# Designing a minibinder for an acyl-CoA thioesterase

The target is an acyl-CoA thioesterase from a Chloroflexota bacterium.

Target sequence: MPPTPWWRPLPIEATLHERYPVWAVVQVRYGDLDTLGHANNAVYLSYLEMGRVAYLRQRLAVDHPGGYSFVVARVEIDYLRPAFLGDLIAVALKPVHVGRSSFTYGYCLYHGETGQPIAQARSVQVYWDARAGRSHPLPDSWRTALEADMARFGIEVDCASLTPTSTS

Starting binder: MVTIEVDFDEDEKLLEVSVRTPDGTVLVFMFYYGDDDDDDDDDDDEIFRELVKIIAKYLRKFFPEEVVEEFLELAEEQ

The two are predicted to dock like this:
């Protein structure tokens, strides 16, 4: 039987894998690059969105009739390391706060091969009634799923706090 | 056991491969296999097969070969 640690998708410490329910892997494409050959800072927002789509599909029940949506009210991102053409980026995310109508994701973006942190982010989403043009309380099913993930995976997001244990 | 699902969003030409681990975490590859406004759909098959190779290579680093073999079988059914 293969060892348990090797089924993790990144060469990072096991405790980091246990801190996130969802890992979305995306690829840096030619159209993502700026003139310096790095993924454009603005394109990182698209990587976060792909993580949100993955979390939505994998962790939230999307079976309510018509009219559901959420809107992104705020995104904060710290750029830690550049990404280059063909790199895989692992977008790890989890909920870190749940309000009446809103929920906050915390994100760590890692280089898919080396496990080095590329970016740290947060986003605030508001559950939105598109027909009424206003916010709406989170569905009970979403609140339950988000709170369960917060309880299981914790709410701390510190992508750059890895200790130098890898030097040993 | 690890559970693998392969899915396509044909409107966005997005390949989605989810790998659900026994501990309840999910790894999702989200890769585009074509241009949404391009009239050359033949390249989509070639891009798709290159993405399958990329995903398989990544999975081999971290998962048992039976996981990789299951992924490859699912990808060939498409």

All structures and outcomes here are computed predictions, with no experimental confirmation.

Mutant 1. Problem: Changing binder threonine 25 to glutamine would impair recognition of the target. True? Solution: Not true; predicted recognition stays about level. Thr25 only grazes the target, while glutamine rests against target Trp7 and Phe153 and hydrogen-bonds to the backbone of His17 and Tyr20. Binder Leu27 loses contact with target Val25, which may offset this. We keep the starting design.

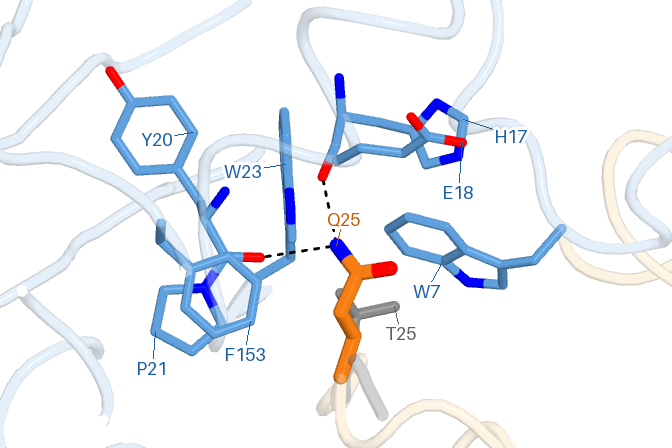
Threonine 25 (gray) to glutamine (orange), with target residues including Trp7, His17, Tyr20 and Phe153 in blue. Only one of the repeated predictions is pictured each time, with dashes for its possible hydrogen bonds; the text counts only contacts that most of the models share.

Mutant 2. Problem: Consider valine 26 to alanine, lysine 57 to arginine, lysine 61 to arginine and glutamate 77 to glutamine in the binder. Worth it? Solution: Probably, yes; a gain in binding is predicted. Where Lys61 hardly reaches the target, Arg61 forms a salt bridge with target Glu13 and a hydrogen bond to the Gly112 backbone. Binder Ala26 keeps valine's backbone bonds, Arg57 brushes target Glu113, and position 77 stays clear. Arg61 may help, but no mutation is tested alone. All four carry forward.

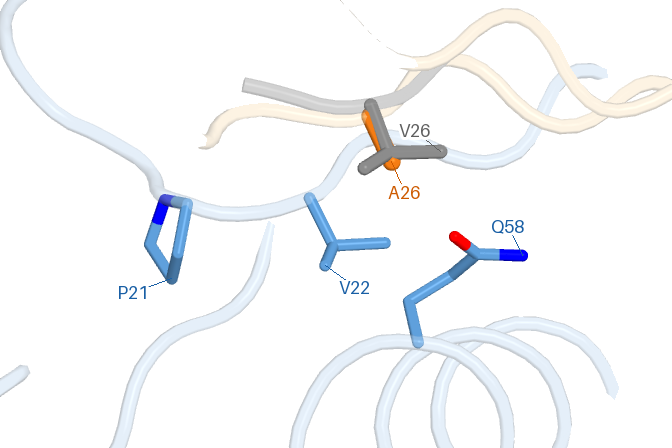
Valine 26 to alanine, with target Pro21, Val22 and Gln58.

Mutant 3. Problem: Does threonine 25 to valine render the binder less effective? Solution: No, it is predicted to be about equally effective. Valine gives up a hydrogen bond to target His17 and contact with Pro21, but still touches His17 and Phe153, suggesting the hydroxyl is dispensable. Mutant 2 remains the best design so far.

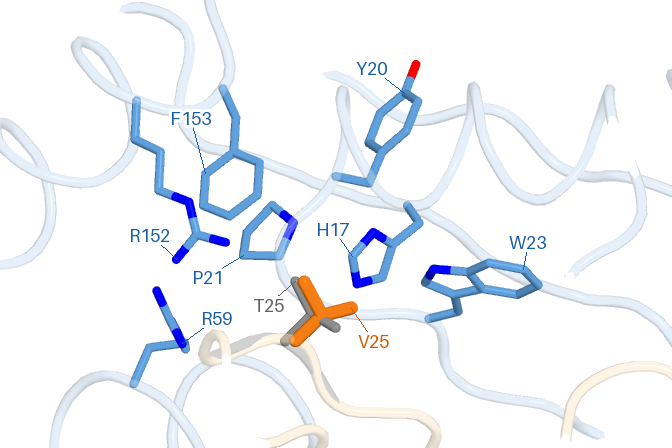
Threonine 25 to valine, with target His17, Pro21 and Phe153.

Mutant 4. Problem: Changing binder phenylalanine 29 to valine would impair recognition. True? Solution: True, predicted recognition falls sharply. The ring lies against target Val25, which the shorter valine scarcely reaches. That hydrophobic contact seems important, and Phe29 stays.

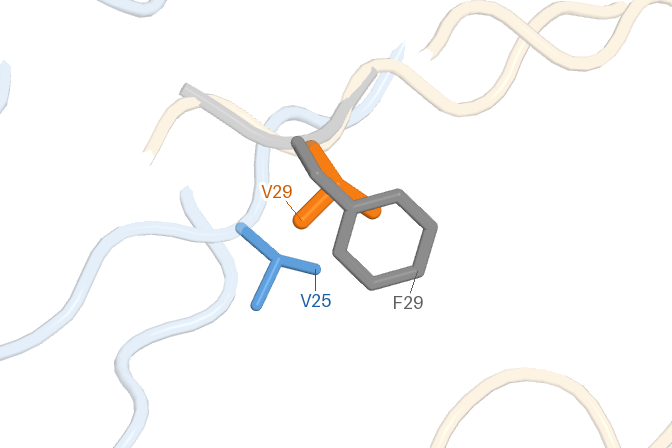
Phenylalanine 29 to valine, with target Val25.

Mutant 5. Problem: Are threonine 25 to tryptophan, alanine 26 to leucine, leucine 27 to methionine and phenylalanine 62 to isoleucine worth making in the binder? Solution: Probably not; binding is predicted to drop steeply. Trp25 touches a broader patch than threonine, but position 26 loses its backbone bonds to target Pro21 and Trp23. Binder Asp23 and Gly24 lose hydrogen bonds too. The added bulk may pry the strand loose, and none of it is kept.

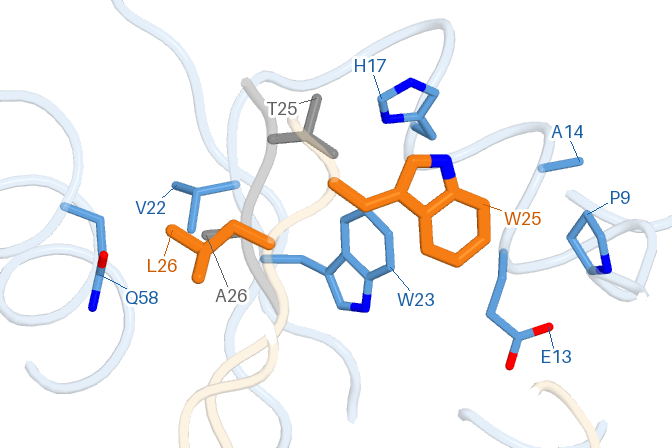
Threonine 25 to tryptophan and alanine 26 to leucine, with target His17, Val22, Trp23 and Gln58.

Mutant 6. Problem: Do glutamate 16 to methionine, threonine 21 to alanine and proline 22 to alanine make the binder less effective? Solution: No, it is predicted to be more effective. Met16 still lies against target Arg57, without glutamate's salt bridge, and the alanines largely give up contact with target Trp6. The contacts do not explain the gain. This becomes the best design so far.

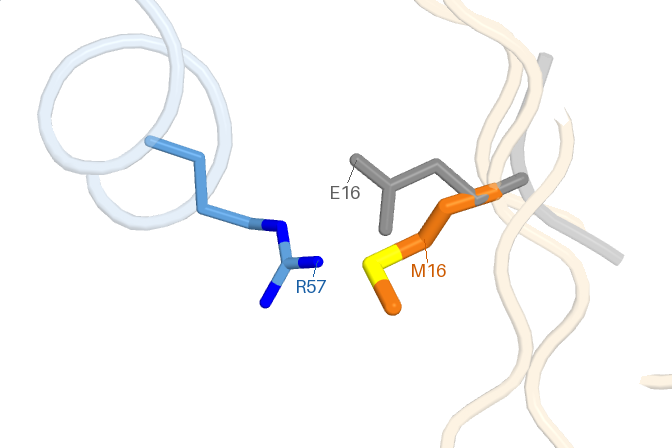
Glutamate 16 to methionine, with target Arg57.

Mutant 7. Problem: Changing binder aspartate 23 to threonine, leucine 27 to asparagine, tyrosine 58 to leucine and phenylalanine 62 to tyrosine would impair recognition. True? Solution: True, the predicted loss is large, and the binder cannot be placed reliably. Threonine cannot make aspartate's salt bridge to target Arg152, and polar asparagine may suit target Trp23 less than leucine does. The cause is unresolved, and the set is dropped.

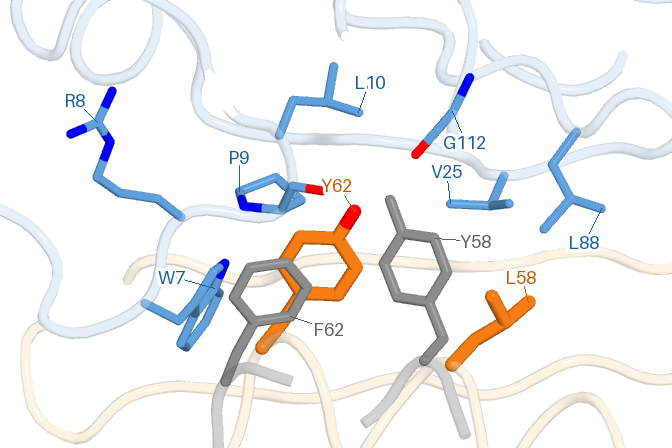
Tyrosine 58 to leucine and phenylalanine 62 to tyrosine, overlaid on the earlier design's pose, with target Arg8, Pro9, Val25 and Leu88.

Mutant 8. Problem: Consider aspartate 23 to arginine in the binder. Worth it? Solution: Probably not; predicted binding falls heavily, leaving the complex uncertain. Aspartate pairs with the positive charge of target Arg152, so arginine plausibly turns attraction into repulsion. Asp23 stays.

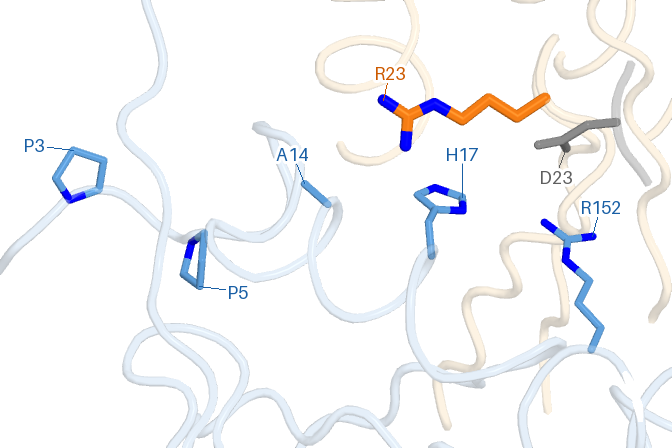
Aspartate 23 to arginine, with target His17 and Arg152.

Mutant 9. Problem: Do valine 2 to tyrosine, leucine 27 to tyrosine, isoleucine 54 to leucine and phenylalanine 62 to leucine render the binder less effective? Solution: Yes, weaker binding is expected. Tyr27 adds a hydrogen bond to target His17, but position 2 leaves target Trp6, position 54 loosens against target Leu88, and position 62 trades target Arg8 and Pro9 for Leu10. The lost packing may outweigh the new bond. We keep mutant 6.

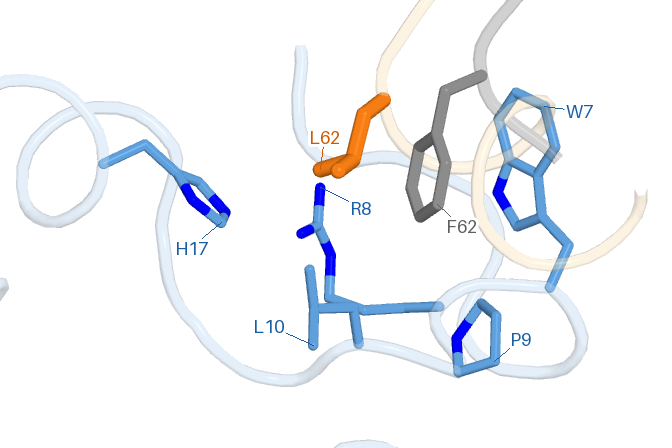
Phenylalanine 62 to leucine, with target Arg8, Pro9 and Leu10.

Mutant 10. Problem: Changing binder methionine 16 to leucine, valine 28 to isoleucine and leucine 51 to alanine would impair recognition. True? Solution: True, predicted recognition declines. Ile28 preserves valine's contacts, but Leu16 only skims target Arg57, and Ala51 loses a faint contact with target Gln27. Binder Phe31 also leaves target Val26. Looser packing may be responsible, and nothing carries forward.

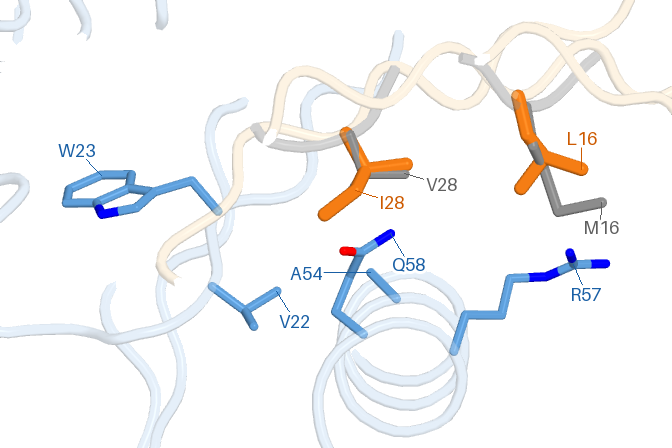
Valine 28 to isoleucine and methionine 16 to leucine, with target Ala54, Arg57 and Gln58.

Mutant 11. Problem: Are leucine 14 to tryptophan, threonine 25 to leucine and phenylalanine 63 to aspartate worthwhile for the binder? Solution: Probably not; far weaker binding is predicted, with no dependable placement. Aspartate puts a charge where a ring meets target Trp6 and Trp7, a plausible cost, though extra bulk near target Met50 or Pro21 could also matter. We discard all three.

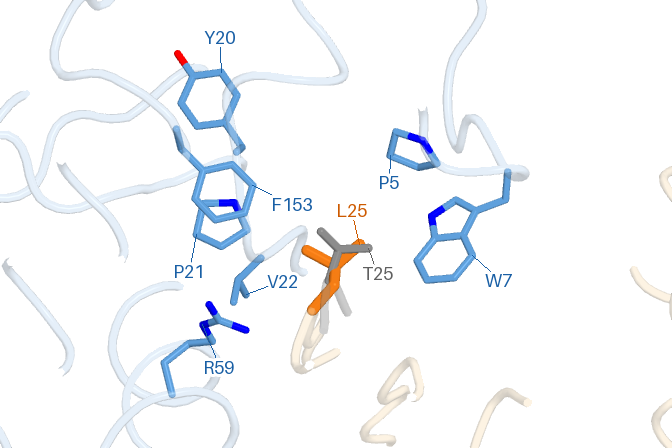
Threonine 25 to leucine, overlaid on the earlier design's pose, with target Pro21 and Phe153.

Mutant 12. Problem: Does methionine 30 to phenylalanine make the binder less effective? Solution: Yes, much less effective in the prediction. The ring keeps methionine's contacts with target Val25, Met50 and Val53 and adds Ala24, Val26 and Ala54, while binder Tyr32 loses target Met50. Touching more residues need not mean fitting better: a rigid ring may crowd a site that suits a flexible chain. Met30 stays.

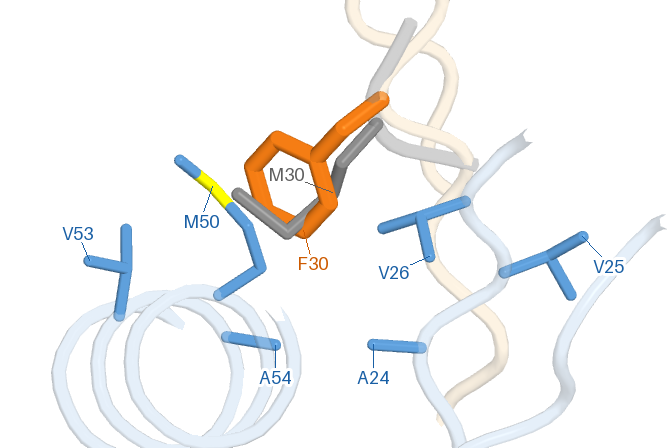
Methionine 30 to phenylalanine, with target Ala24, Val26, Met50, Val53 and Ala54.

Mutant 13. Problem: Changing binder phenylalanine 31 to tyrosine would impair recognition. True? Solution: True, and the predicted loss is large. Phenylalanine nestles among target Val25, Val26, Gln27 and Leu88, whereas tyrosine retains only Gln27. Burying a hydroxyl in this mostly nonpolar patch is probably costly, so Phe31 stays.

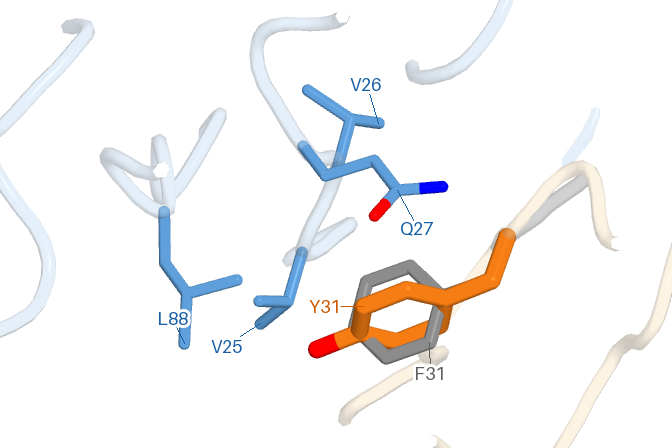
Phenylalanine 31 to tyrosine, with target Val25, Val26, Gln27 and Leu88.

Mutant 14. Problem: Consider valine 19 to phenylalanine, alanine 26 to glutamine and valine 28 to tryptophan in the binder. Worth it? Solution: Probably not; predicted binding plunges, and no reliable complex emerges. Ala26 and Val28 pair backbone to backbone with target Pro21, Trp23 and Val25. Larger side chains might obstruct this, while Phe19 could disturb the binder's own fold. None is kept.

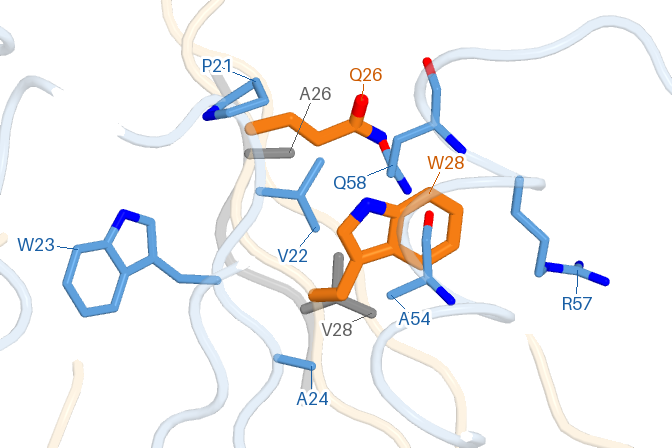
Valine 28 to tryptophan and alanine 26 to glutamine, overlaid on the earlier design's pose, with target Trp23, Ala54 and Gln58.

Mutant 15. Problem: Do arginine 20 to serine, tyrosine 32 to methionine and phenylalanine 62 to threonine render the binder less effective? Solution: Yes, much weaker binding is expected, and the binder's position is uncertain. Arg20 hydrogen-bonds to target Gln58, Tyr32 covers target Arg29 and Met50, and Phe62 meets target Arg8 and Pro9. Losing any of these could contribute. We stay with mutant 6.

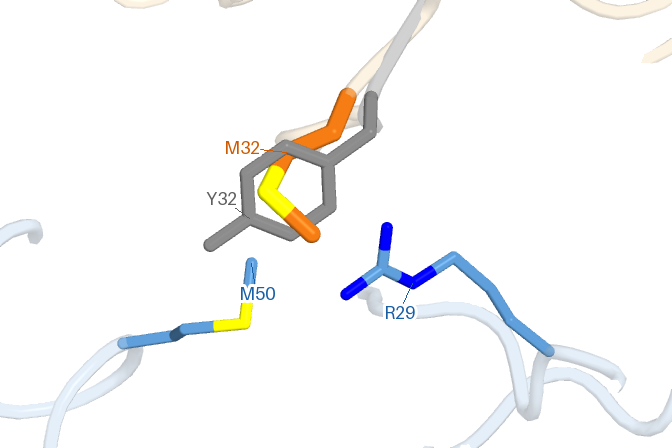
Tyrosine 32 to methionine, overlaid on the earlier design's pose, with target Arg29 and Met50.

Mutant 16. Problem: Changing binder alanine 21 to glycine, threonine 25 to tyrosine, phenylalanine 62 to tyrosine and phenylalanine 63 to valine would impair recognition. True? Solution: True, predicted recognition suffers badly, and the new contacts cannot be trusted. Valine offers target Trp6 and Trp7 less surface than Phe63 does, and glycine may loosen the binder's strand, but the tyrosines could share the blame. The set is dropped.

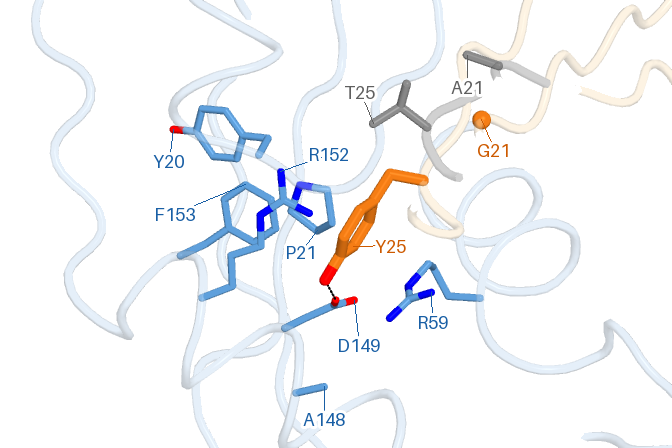
Threonine 25 to tyrosine and alanine 21 to glycine, with target Pro21, Arg152 and Phe153.

Mutant 17. Problem: Consider tyrosine 58 to phenylalanine in the binder. Worth it? Solution: Probably, yes; stronger binding is predicted. The ring loses its packing and hydrogen bond with target Pro9, keeps Val25 and Leu88, and gains Trp6 and Gly112. Binder Leu27 also regains target Val25. Without its hydroxyl, the ring may settle better into this hydrophobic patch. We keep the mutation.

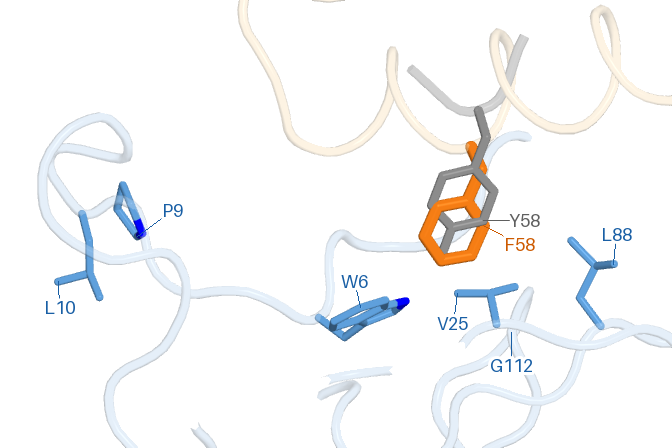
Tyrosine 58 to phenylalanine, with target Trp6, Pro9, Val25, Leu88 and Gly112.

The best design overall is mutant 17, which inherits the mutations of mutants 2 and 6 and is predicted to bind far better than the starting design.

Final binder: MVTIEVDFDEDEKLLMVSVRAADGTALVFMFYYGDDDDDDDDDDDEIFRELVKIIARFLRRFFPEEVVEEFLELAEQQ

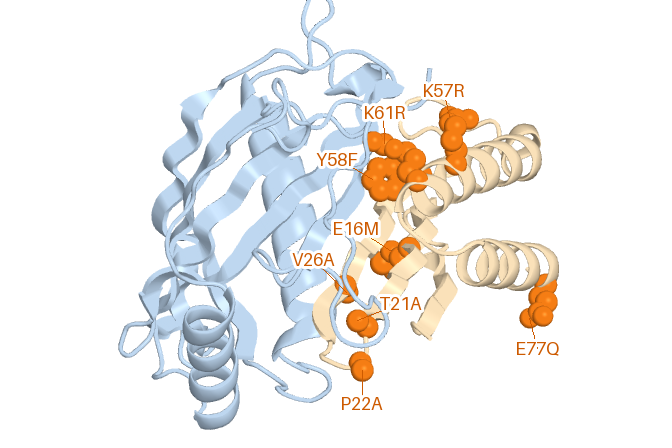
The final complex, with the target pale blue, the binder pale orange and side chains that differ from the start as orange spheres.

For this target, the predictions favor a binder strand whose positions 26, 28 and 30 pair with the backbone of target Pro21, Trp23 and Val25. They favor small side chains at binder positions 26 and 28, though the evidence comes from combined mutations, and flexible methionine at 30. Phenylalanines at binder positions 29, 31 and 58 cover the hydrophobic patch around target Val25 and Leu88.

Around that core, binder Asp23 complements target Arg152, binder Arg61 reaches the target backbone at Gly112, and binder Phe62 and Phe63 meet the target's tryptophan-bearing loop. Binder position 25 tolerates threonine, glutamine or valine. The binder changes to avoid, according to the predictions, are a positive charge at 23, a small side chain at 29, a ring at 30 and a hydroxyl on the rings at 31 or 58.